Our target is a bacterial CBS domain-containing protein: MSMKDTVKMALRKEPPAIGLDDSVEAAIEMLVAGCSTALVVMRGRELVGIVTASDLLHSLNRGDKPGTVTVAEVMSPCELITAKGTKSPCVQLDEDESVADALRIMEEAGTNHMLVSGAGGAVKGIAMMIDLLGQAVA

We start from this antibody Fv: VH: EVQLVESGGGLVQPGGSLRLSCAASGFTFSYYRMHWVRQAPGKGLEWVASIDPDDGDTYYADSVKGRFTISADTSKNTAYLQMNSLRAEDTAVYYCARSEEPFFLLILEYWGQGTLVTVSS VL: DIQMTQSPSSLSASVGDRVTITCRASQSIYINLAWYQQKPGKAPKLLIYSADYLESGVPSRFSGSRSGTDFTLTISSLQPEDFATYYCQQTYRYPLTFGQGTKVEIK

Here is the predicted structure of the unmutated complex.
């Protein structure tokens, strides 16, 4: 399989990062400004979750006030244990996964985004379904 | 322990070239982004260039784009900064620095001691 | 490009003083800010990351805070070893950009 067919080719290596205590309003603004569908949620340098456009949509539809509800309250939590080879059970793709397999995994999991791991299990960024679809037709 | 050791600085005439090295130890070199940051005498910090050693992606400040080339040799755990067409305003202490985990964070946790480049006739 | 405007450029203070340094980003960078300390002839040292988290080994008299695009480094009780130059850096995206620096001098 050529290198054009792996997740690595569509990886966002600087995913937008937001803090746990930032508002849903700030998260929406950040997604719009960055033309992205997901943000990584950080506690310091620890990645603790992902918040998606879908999460924010669900928050709005249930009547949350976006200025007062925090990202922590709406995100998909994910614990990454980085103590030398220990990893979160959070769903992750290997950067060498094929685009086809990644899209299948996303469909089965019902998600439009996944964390991406490189050598040694280090989180390298995020794969978004729209970026993988772009790679699949390129 | 993480160590970064710069070398290759010196005195060079305007228009000349110089190659800096950053020898890294204490971590798996290909897992982390490497950066060059410079500081002119009595001045502040200025980012110069970055590299992802795993896939070779590079990033440059506008002030050096086209004149400087960052590279990495993962077999030697070493990053390089090839500086061409040097100008007086390139005179600075050049630091190498490593980003922190996760890989995508642009926090400069580890710094070398710096190497001085002087561009003067 | 994201401009970081740091103030003041210098200040004079006595041991025991409370010192505040501010840094303003030209656009929203959310939590993505680091503070560095640099002593003469030395490399910068990371103090604070993600706006308000202390790096391991940094004394608790240092703290960071954020309000919108305004970021503040506070030293609650200045010690002799804190006389240095301090820089902010946005960690949001390339090109990486630093504030101009704040030199903290003994009165």
């Amino acid at each position: 399989m050529s290198m054009k067919d792996t997740v690595k080719m569509a990886l966002r290596k600087e995913p937008p990062a937001i803090g746990l205590d930032d508002s849903v309003e700030a998260a929406i603004e950040m997604l719009v400004a960055g033309c992205s569908t997901a943000l990584v949620v950080m506690r310091g340098r620890e990645l603790v979750g992902i918040v998606t456009a879908s999460d924010l949509l669900h928050s709005l539809n249930r009547g949350d006030k976006p200025g007062t509800v925090t990202v922590a309250e709406v995100m998909s939590p994910c614990e990454l244990i980085t103590a030398k080879g220990t990893k979160s059970p959070c769903v992750q793709l290997d950067e060498d996964e094929s685009v086809a397999d990644a899209l299948r995994i996303m469909e089965e999991a019902g998600t439009n985004h996944m964390l991406v791991s490189g050598a040694g299990g280090a989180v390298k960024g995020i794969a978004m379904m729209i970026d993988l679809l772009g790679q699949a037709v390129a | 322990e993480v160590q970064l050791v710069e070398s290759g600085g010196g005195l060079v005439q305007p228009g000349g070239s110089l190659r800096l090295s950053c020898a890294a130890s204490g971590f798996t070199f290909s897992y982390y982004r490497m950066h060059w940051v410079r500081q002119a005498p009595g001045k502040g910090l200025e980012w110069v260039a970055s590299i992802d050693p795993d896939d070779g992606d590079t990033y440059y400040a506008d002030s050096v784009k086209g004149r400087f080339t960052i590279s990495a040799d993962t077999s030697k755990n070493t990053a390089y900064l090839q500086m061409n067409s040097l100008r007086a305003e390139d005179t600075a202490v050049y630091y190498c620095a490593r980003s922190e985990e996760p890989f995508f964070l642009l926090i400069l946790e580890y710094w070398g001691q710096g190497t001085l480049v002087t561009v003067s006739s | 490009d994201i401009q970081m405007t740091q103030s003041p450029s210098s200040l004079s203070a006595s041991v025991g003083d409370r010192v505040t340094i501010t840094c303003r980003a030209s656009q929203s960078i959310y939590i993505n800010l680091a503070w560095y300390q640099q002593k003469p002839g030395k490399a910068p040292k990371l103090l604070i990351y993600s706006a308000d988290y202390l790096e391991s080994g940094v004394p608790s008299r240092f703290s960071g805070s954020r309000s919108g695009t305004d970021f503040t480094l506070t030293i609650s009780s200045l010690q002799p070893e804190d006389f240095a130059t301090y820089y902010c850096q946005q960690t949001y995206r390339y090109p990486l950009t630093f504030g101009q620096g704040t030199k903290v001098e003994i009165k």

Numbering runs sequentially along each chain. Antibody residues are labelled heavy or light, and all others belong to the target.

The site has a hydrophobic patch around Pro15, Val40 and Met42, which heavy CDR3 covers. Loops present charged Lys13, Glu14 and Arg45, while the light chain reaches the Ala17 strand and the helix bearing Met30. Structures and outcomes here are computed, with each mutation's effect inferred from a predicted interface rather than measured.

## Step 1: heavy Leu106→Arg

We begin in heavy CDR3, where this leucine has no stable target contact. If heavy Leu106→Arg is made, the antibody is predicted to bind worse. The arginine pairs with Glu14, but heavy Arg33, Phe103 and Leu105 each lose a contact, which may outweigh the gain.

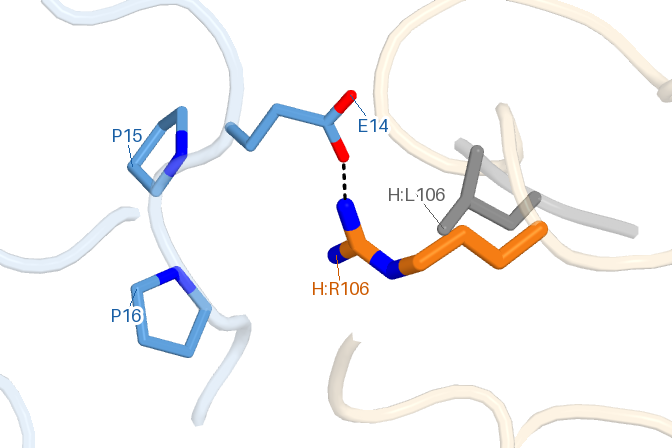
Heavy Leu106→Arg, old side chain gray and new orange, with target Glu14, Pro15 and Pro16 in blue. Dashes in these pictures mark polar contacts in a single prediction; only those that persist from model to model count as bonds in the text.

## Step 2: heavy Glu101→Asn

This CDR3 glutamate only grazes Arg45 and Thr82. With heavy Glu101→Asn, the predicted hold loosens. The asparagine rests on Ala122, while heavy Pro102 trades Met42 for Val123 and heavy Arg33 loses its backbone hydrogen bond to Lys13. Perhaps the loop sits less comfortably.

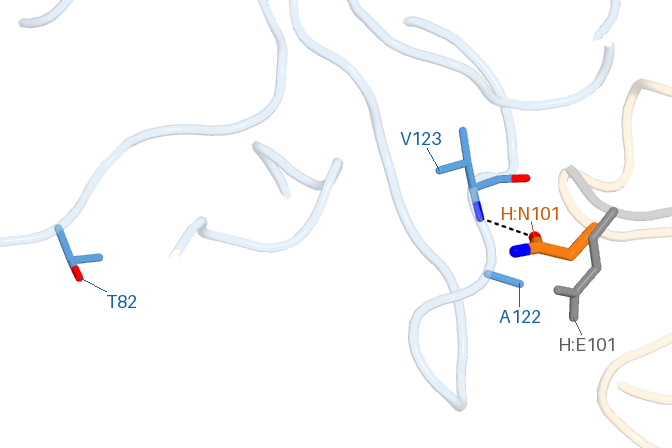
Heavy Glu101→Asn with target Thr82, Ala122 and Val123.

## Step 3: light Asn32→His

In light CDR1, this asparagine hydrogen-bonds to the Ala17 backbone. The light Asn32→His form grips more tightly in the model and becomes the running best. Histidine keeps the bond and adds ring packing against Ala17, which probably outweighs contacts lost by light Ile31 and heavy Arg33.

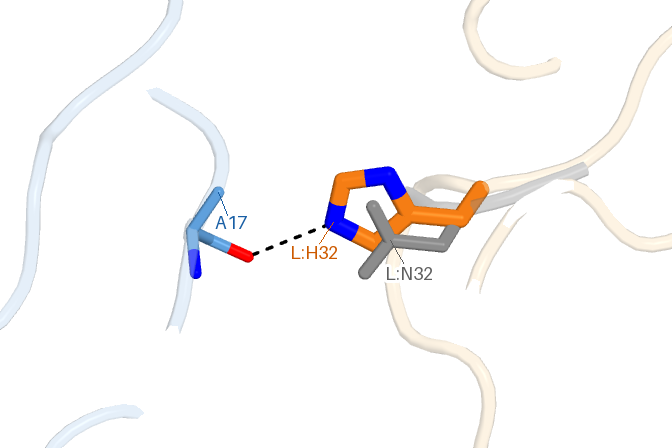
Light Asn32→His with target Ala17.

## Step 4: heavy Glu101→Pro/light Tyr53→Phe

The glutamate brushes Arg45, and the CDR2 tyrosine lies against Arg43 and Gly44. If both mutations are made, we expect about equal binding, so the running best stays. Phenylalanine preserves the packing and proline reaches Ala122. Nearby gains and losses may cancel.

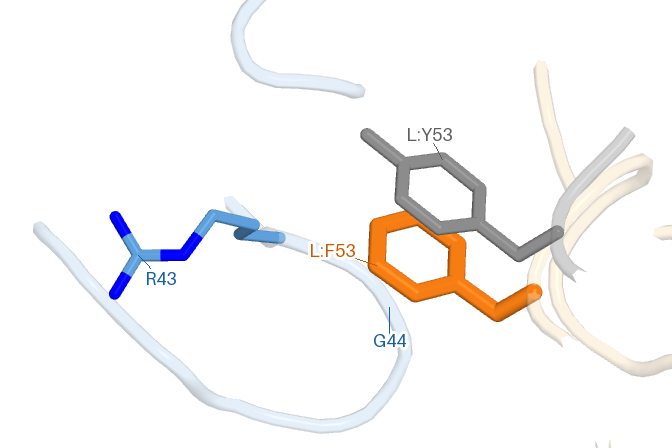
Light Tyr53→Phe with target Arg43 and Gly44.

## Step 5: light Tyr49→Gln

This framework tyrosine leans on Gly44 and Arg45. With light Tyr49→Gln, the predicted hold loosens sharply. There is no reliable docked structure to inspect, but a flexible amide plausibly cannot replace a ring fitted against this turn.

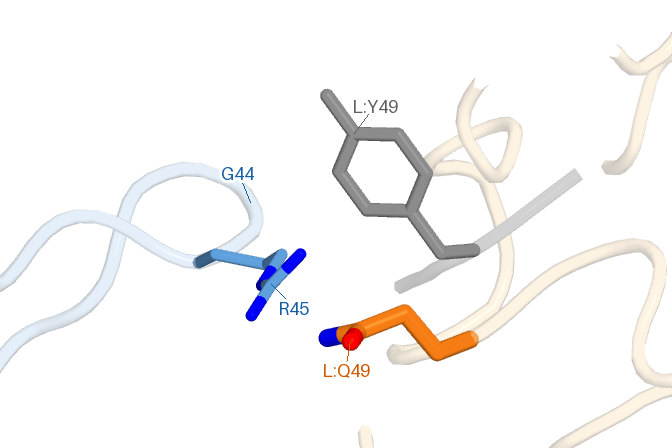
Light Tyr49→Gln with target Gly44 and Arg45.

## Step 6: light Tyr30→Val/Ser50→Asp

The CDR1 tyrosine touches Met30, and the CDR2 serine touches Gly44, each through packing and a backbone hydrogen bond. The double mutant is predicted to grip far less tightly, and its placement is uncertain. Valine lacks the ring's reach and aspartate puts charge in a close fit, but we cannot separate their effects.

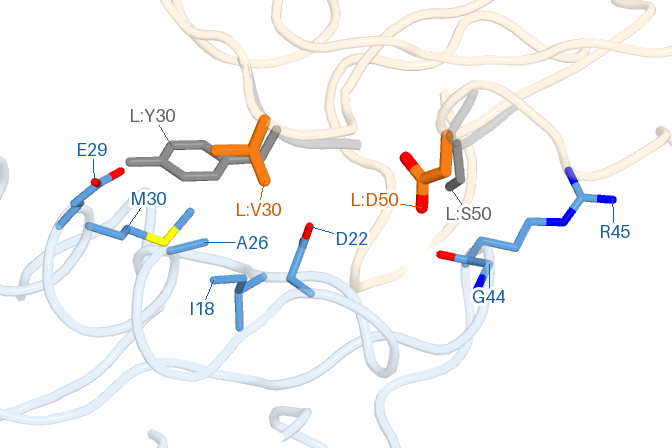
Light Tyr30→Val/Ser50→Asp laid onto the earlier design's pose, with target residues including Met30 and Gly44.

## Step 7: heavy Asp52→Val

In the running best, this CDR2 aspartate forms salt bridges with Lys13 and Lys124. If heavy Asp52→Val is made, we expect worse binding. Valine finds no lasting partner, presumably because these lysines favor an acid over a hydrocarbon.

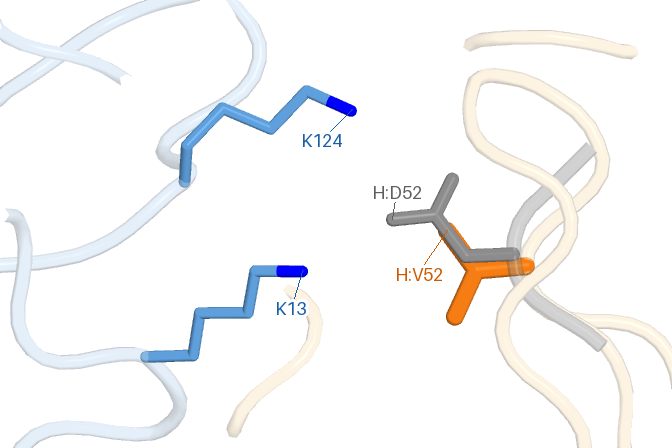
Heavy Asp52→Val with target Lys13 and Lys124.

## Step 8: heavy Tyr31→Trp

This CDR1 tyrosine covers Gly120 and Ala122 and hydrogen-bonds to the Gly120 backbone. With heavy Tyr31→Trp, the modelled hold is essentially unchanged, and we keep tyrosine. Tryptophan covers the same residues and bonds to the Ala119 backbone instead, apparently an even exchange.

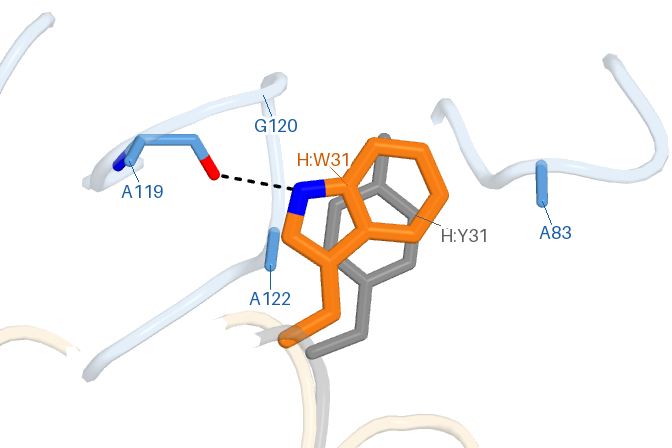
Heavy Tyr31→Trp with target Ala119, Gly120 and Ala122.

## Step 9: light Tyr30→His

Back to the tyrosine that both packs and hydrogen-bonds at Met30. The light Tyr30→His form grips less tightly in the prediction. Histidine still touches Met30, as light Tyr92 now does, but the hydrogen bond disappears. The shorter ring probably cannot reach that backbone.

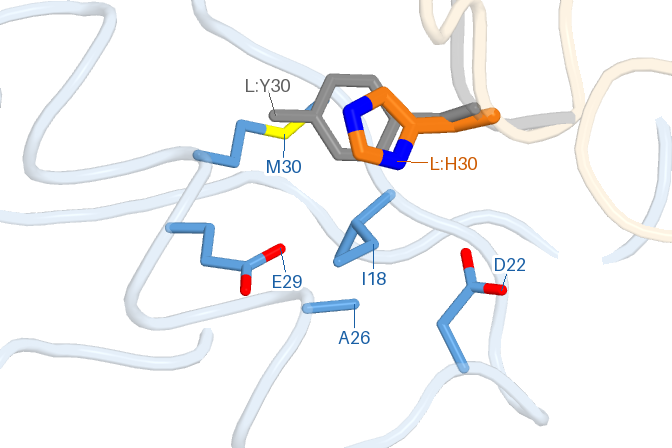
Light Tyr30→His with target residues including Ala26, Glu29 and Met30.

## Step 10: light Glu55→Gly

This CDR2 glutamate makes a salt bridge with Arg45. If light Glu55→Gly is made, predicted binding is about the same, and we keep glutamate. The bridge vanishes, while heavy Pro102 gains contact with Arg45. With heavy Glu100 and Glu109 also nearby, one acid may be dispensable.

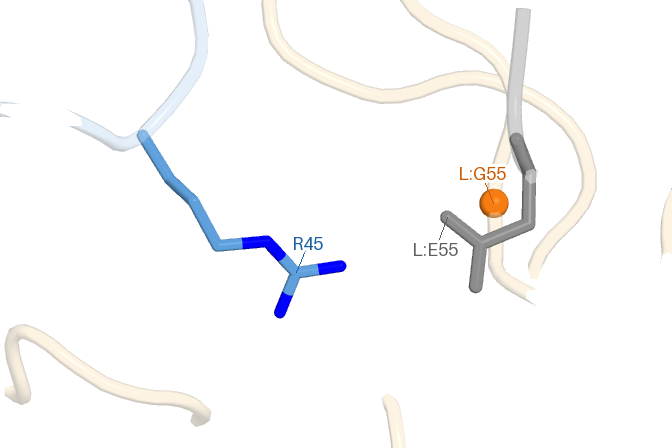
Light Glu55→Gly with target Arg45.

## Step 11: light Tyr49→Trp

We revisit the framework ring against Gly44 and Arg45. With light Tyr49→Trp, the computed hold loosens greatly, and no trustworthy arrangement emerges. Taken with glutamine, this suggests that tyrosine's particular size and shape matter, beyond simply being aromatic.

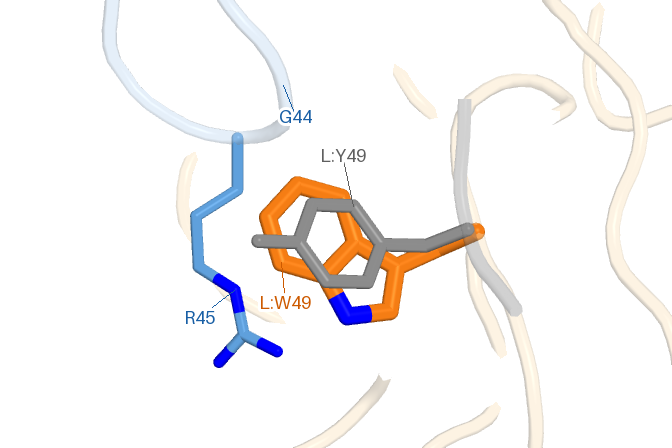
Light Tyr49→Trp with target Gly44 and Arg45.

## Step 12: heavy Phe104→Leu

This CDR3 phenylalanine nestles against Pro15, Val40 and Val123. The heavy Phe104→Leu form is expected to grip less tightly. Leucine keeps Pro15 and picks up Met42, which heavy Pro102 releases, but misses both valines. It likely underfills the patch.

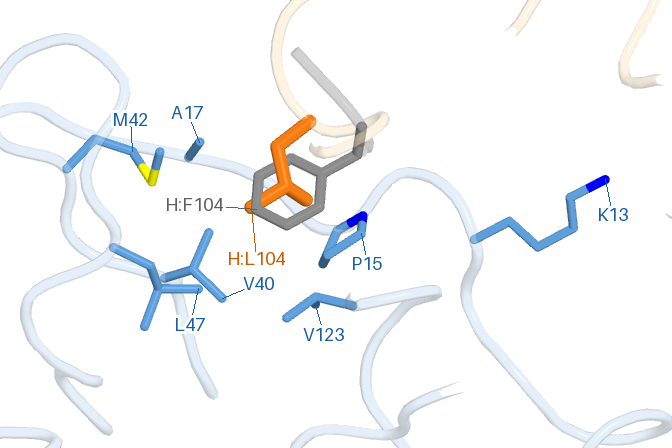
Heavy Phe104→Leu with target residues including Pro15, Val40, Met42 and Val123.

## Step 13: heavy Glu100→Arg

This CDR3 glutamate lies along Arg45 and forms a salt bridge with it. If heavy Glu100→Arg is made, we predict far worse binding. The model cannot place the antibody with confidence, plausibly because a long, positive side chain crowds and repels Arg45.

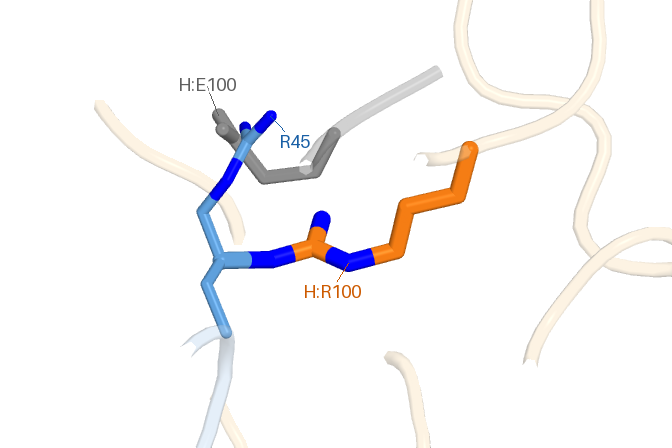
Heavy Glu100→Arg with target Arg45.

## Step 14: heavy Leu106→Arg

The leucine still lacks a stable partner, but the running best now carries light His32. With heavy Leu106→Arg, the predicted hold tightens, giving a new running best. Arginine again pairs with Glu14, and this time the only loss is the bridge from heavy Asp52 to Lys124. Background seems to matter, although the contacts do not show how the histidine would cause this reversal.

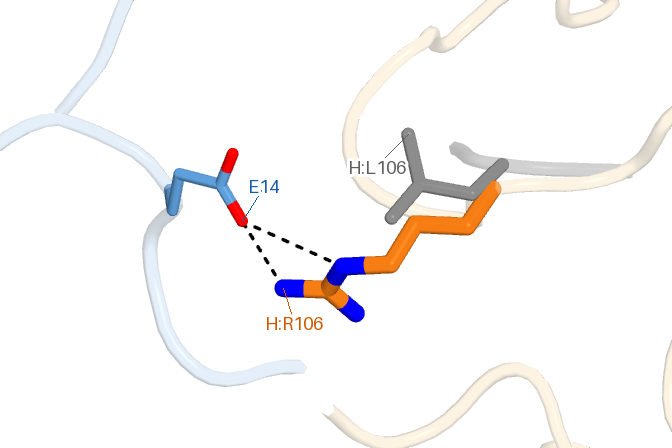
Heavy Leu106→Arg with target Glu14.

## Step 15: heavy Tyr31→Ile/Leu105→Ile

The tyrosine now rests on Ala119, and the CDR3 leucine on Met42 and Arg45. This double mutant grips less tightly in the model. Heavy Ile105 keeps both partners, whereas heavy Ile31 only skims Ala119 and Ala122. We might suspect the missing ring, but neither mutation is tested alone.

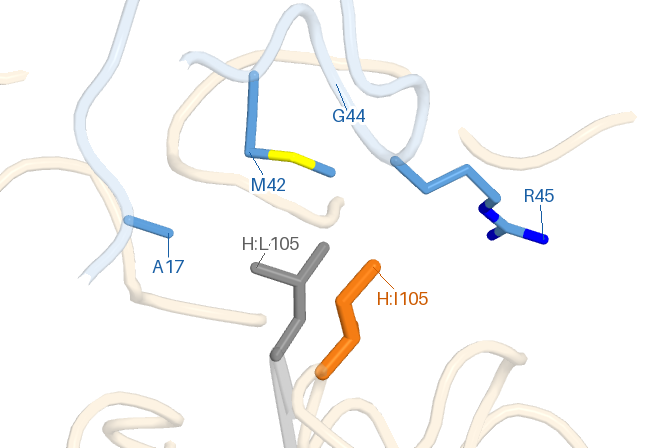
Heavy Leu105→Ile with target residues including Met42 and Arg45.

## Step 16: heavy Glu100→Asn/Glu101→Pro

The first glutamate bridges to Arg45, while the second hardly reaches it. If both mutations are made, we predict better binding, and this becomes the running best. Asparagine only brushes Arg45, proline packs against Ala122, and heavy Asp54 loses its bridge to Lys8. Stiffening the loop or thinning its negative charge may help, but the credit belongs to the pair.

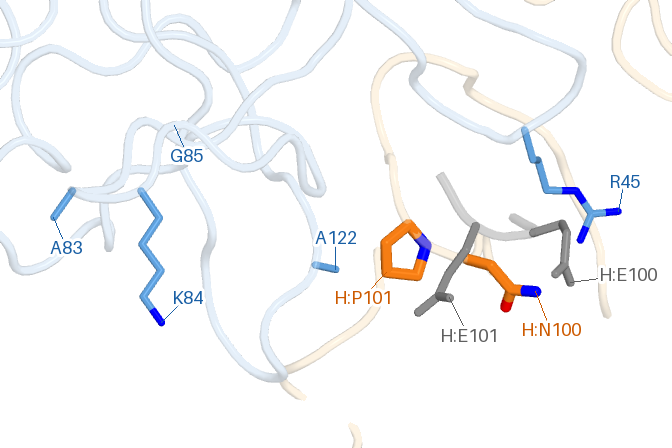
Heavy Glu100→Asn/Glu101→Pro with target residues including Arg45 and Ala122.

## Step 17: light Tyr53→Phe

This tyrosine still lies against Arg43 and Gly44. With light Tyr53→Phe alone, the predicted hold is about the same, and we keep tyrosine. Phenylalanine retains both contacts, suggesting that the hydroxyl contributes little.

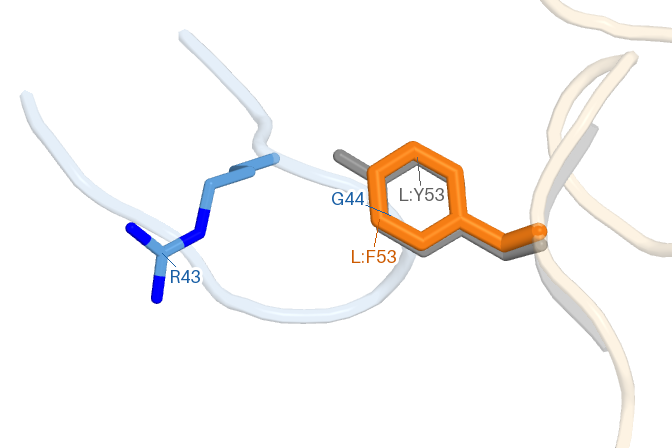
Light Tyr53→Phe with target Arg43 and Gly44.

## What the target wants

The overall best combines light Asn32→His with heavy Glu100→Asn/Glu101→Pro/Leu106→Arg. Its interface is modelled with confidence, and it is predicted to bind far better than the start.

Its sequence is: VH: EVQLVESGGGLVQPGGSLRLSCAASGFTFSYYRMHWVRQAPGKGLEWVASIDPDDGDTYYADSVKGRFTISADTSKNTAYLQMNSLRAEDTAVYYCARSNPPFFLRILEYWGQGTLVTVSS VL: DIQMTQSPSSLSASVGDRVTITCRASQSIYIHLAWYQQKPGKAPKLLIYSADYLESGVPSRFSGSRSGTDFTLTISSLQPEDFATYYCQQTYRYPLTFGQGTKVEIK

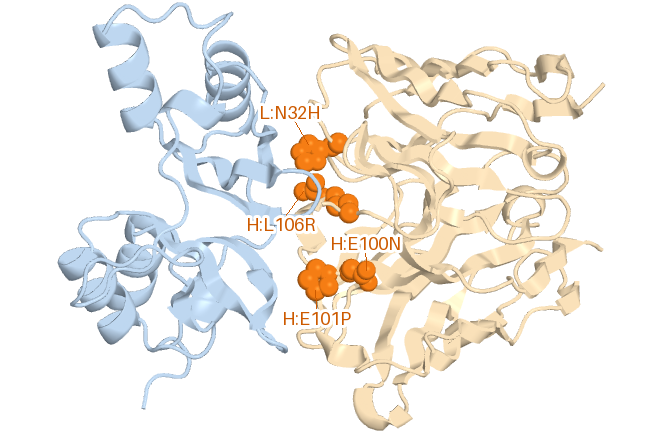
The final complex, target pale blue and antibody pale orange, with side chains that differ from the start as orange spheres.

The predictions favor well-fitted rings: heavy Phe104 on the Pro15 and Val40 patch, light Tyr49 against Gly44 and Arg45, light Tyr30 on the Met30 helix, and light His32 both packing and hydrogen-bonding at Ala17. Heavy position 31 accepts tyrosine or tryptophan, and light position 53 tyrosine or phenylalanine.

They also favor an acid at heavy position 52 facing Lys13 and, with light His32 present, heavy Arg106 facing Glu14. Arg45 does not seem to need every acid around it, since light Glu55 can go without predicted cost, and heavy Asn100 with Pro101 is preferred to the two glutamates.

What they advise against is positive charge beside Arg45, replacing light Tyr49 even with a larger ring, shrinking heavy Phe104 or light Tyr30, and assuming that a mutation behaves alike in every background.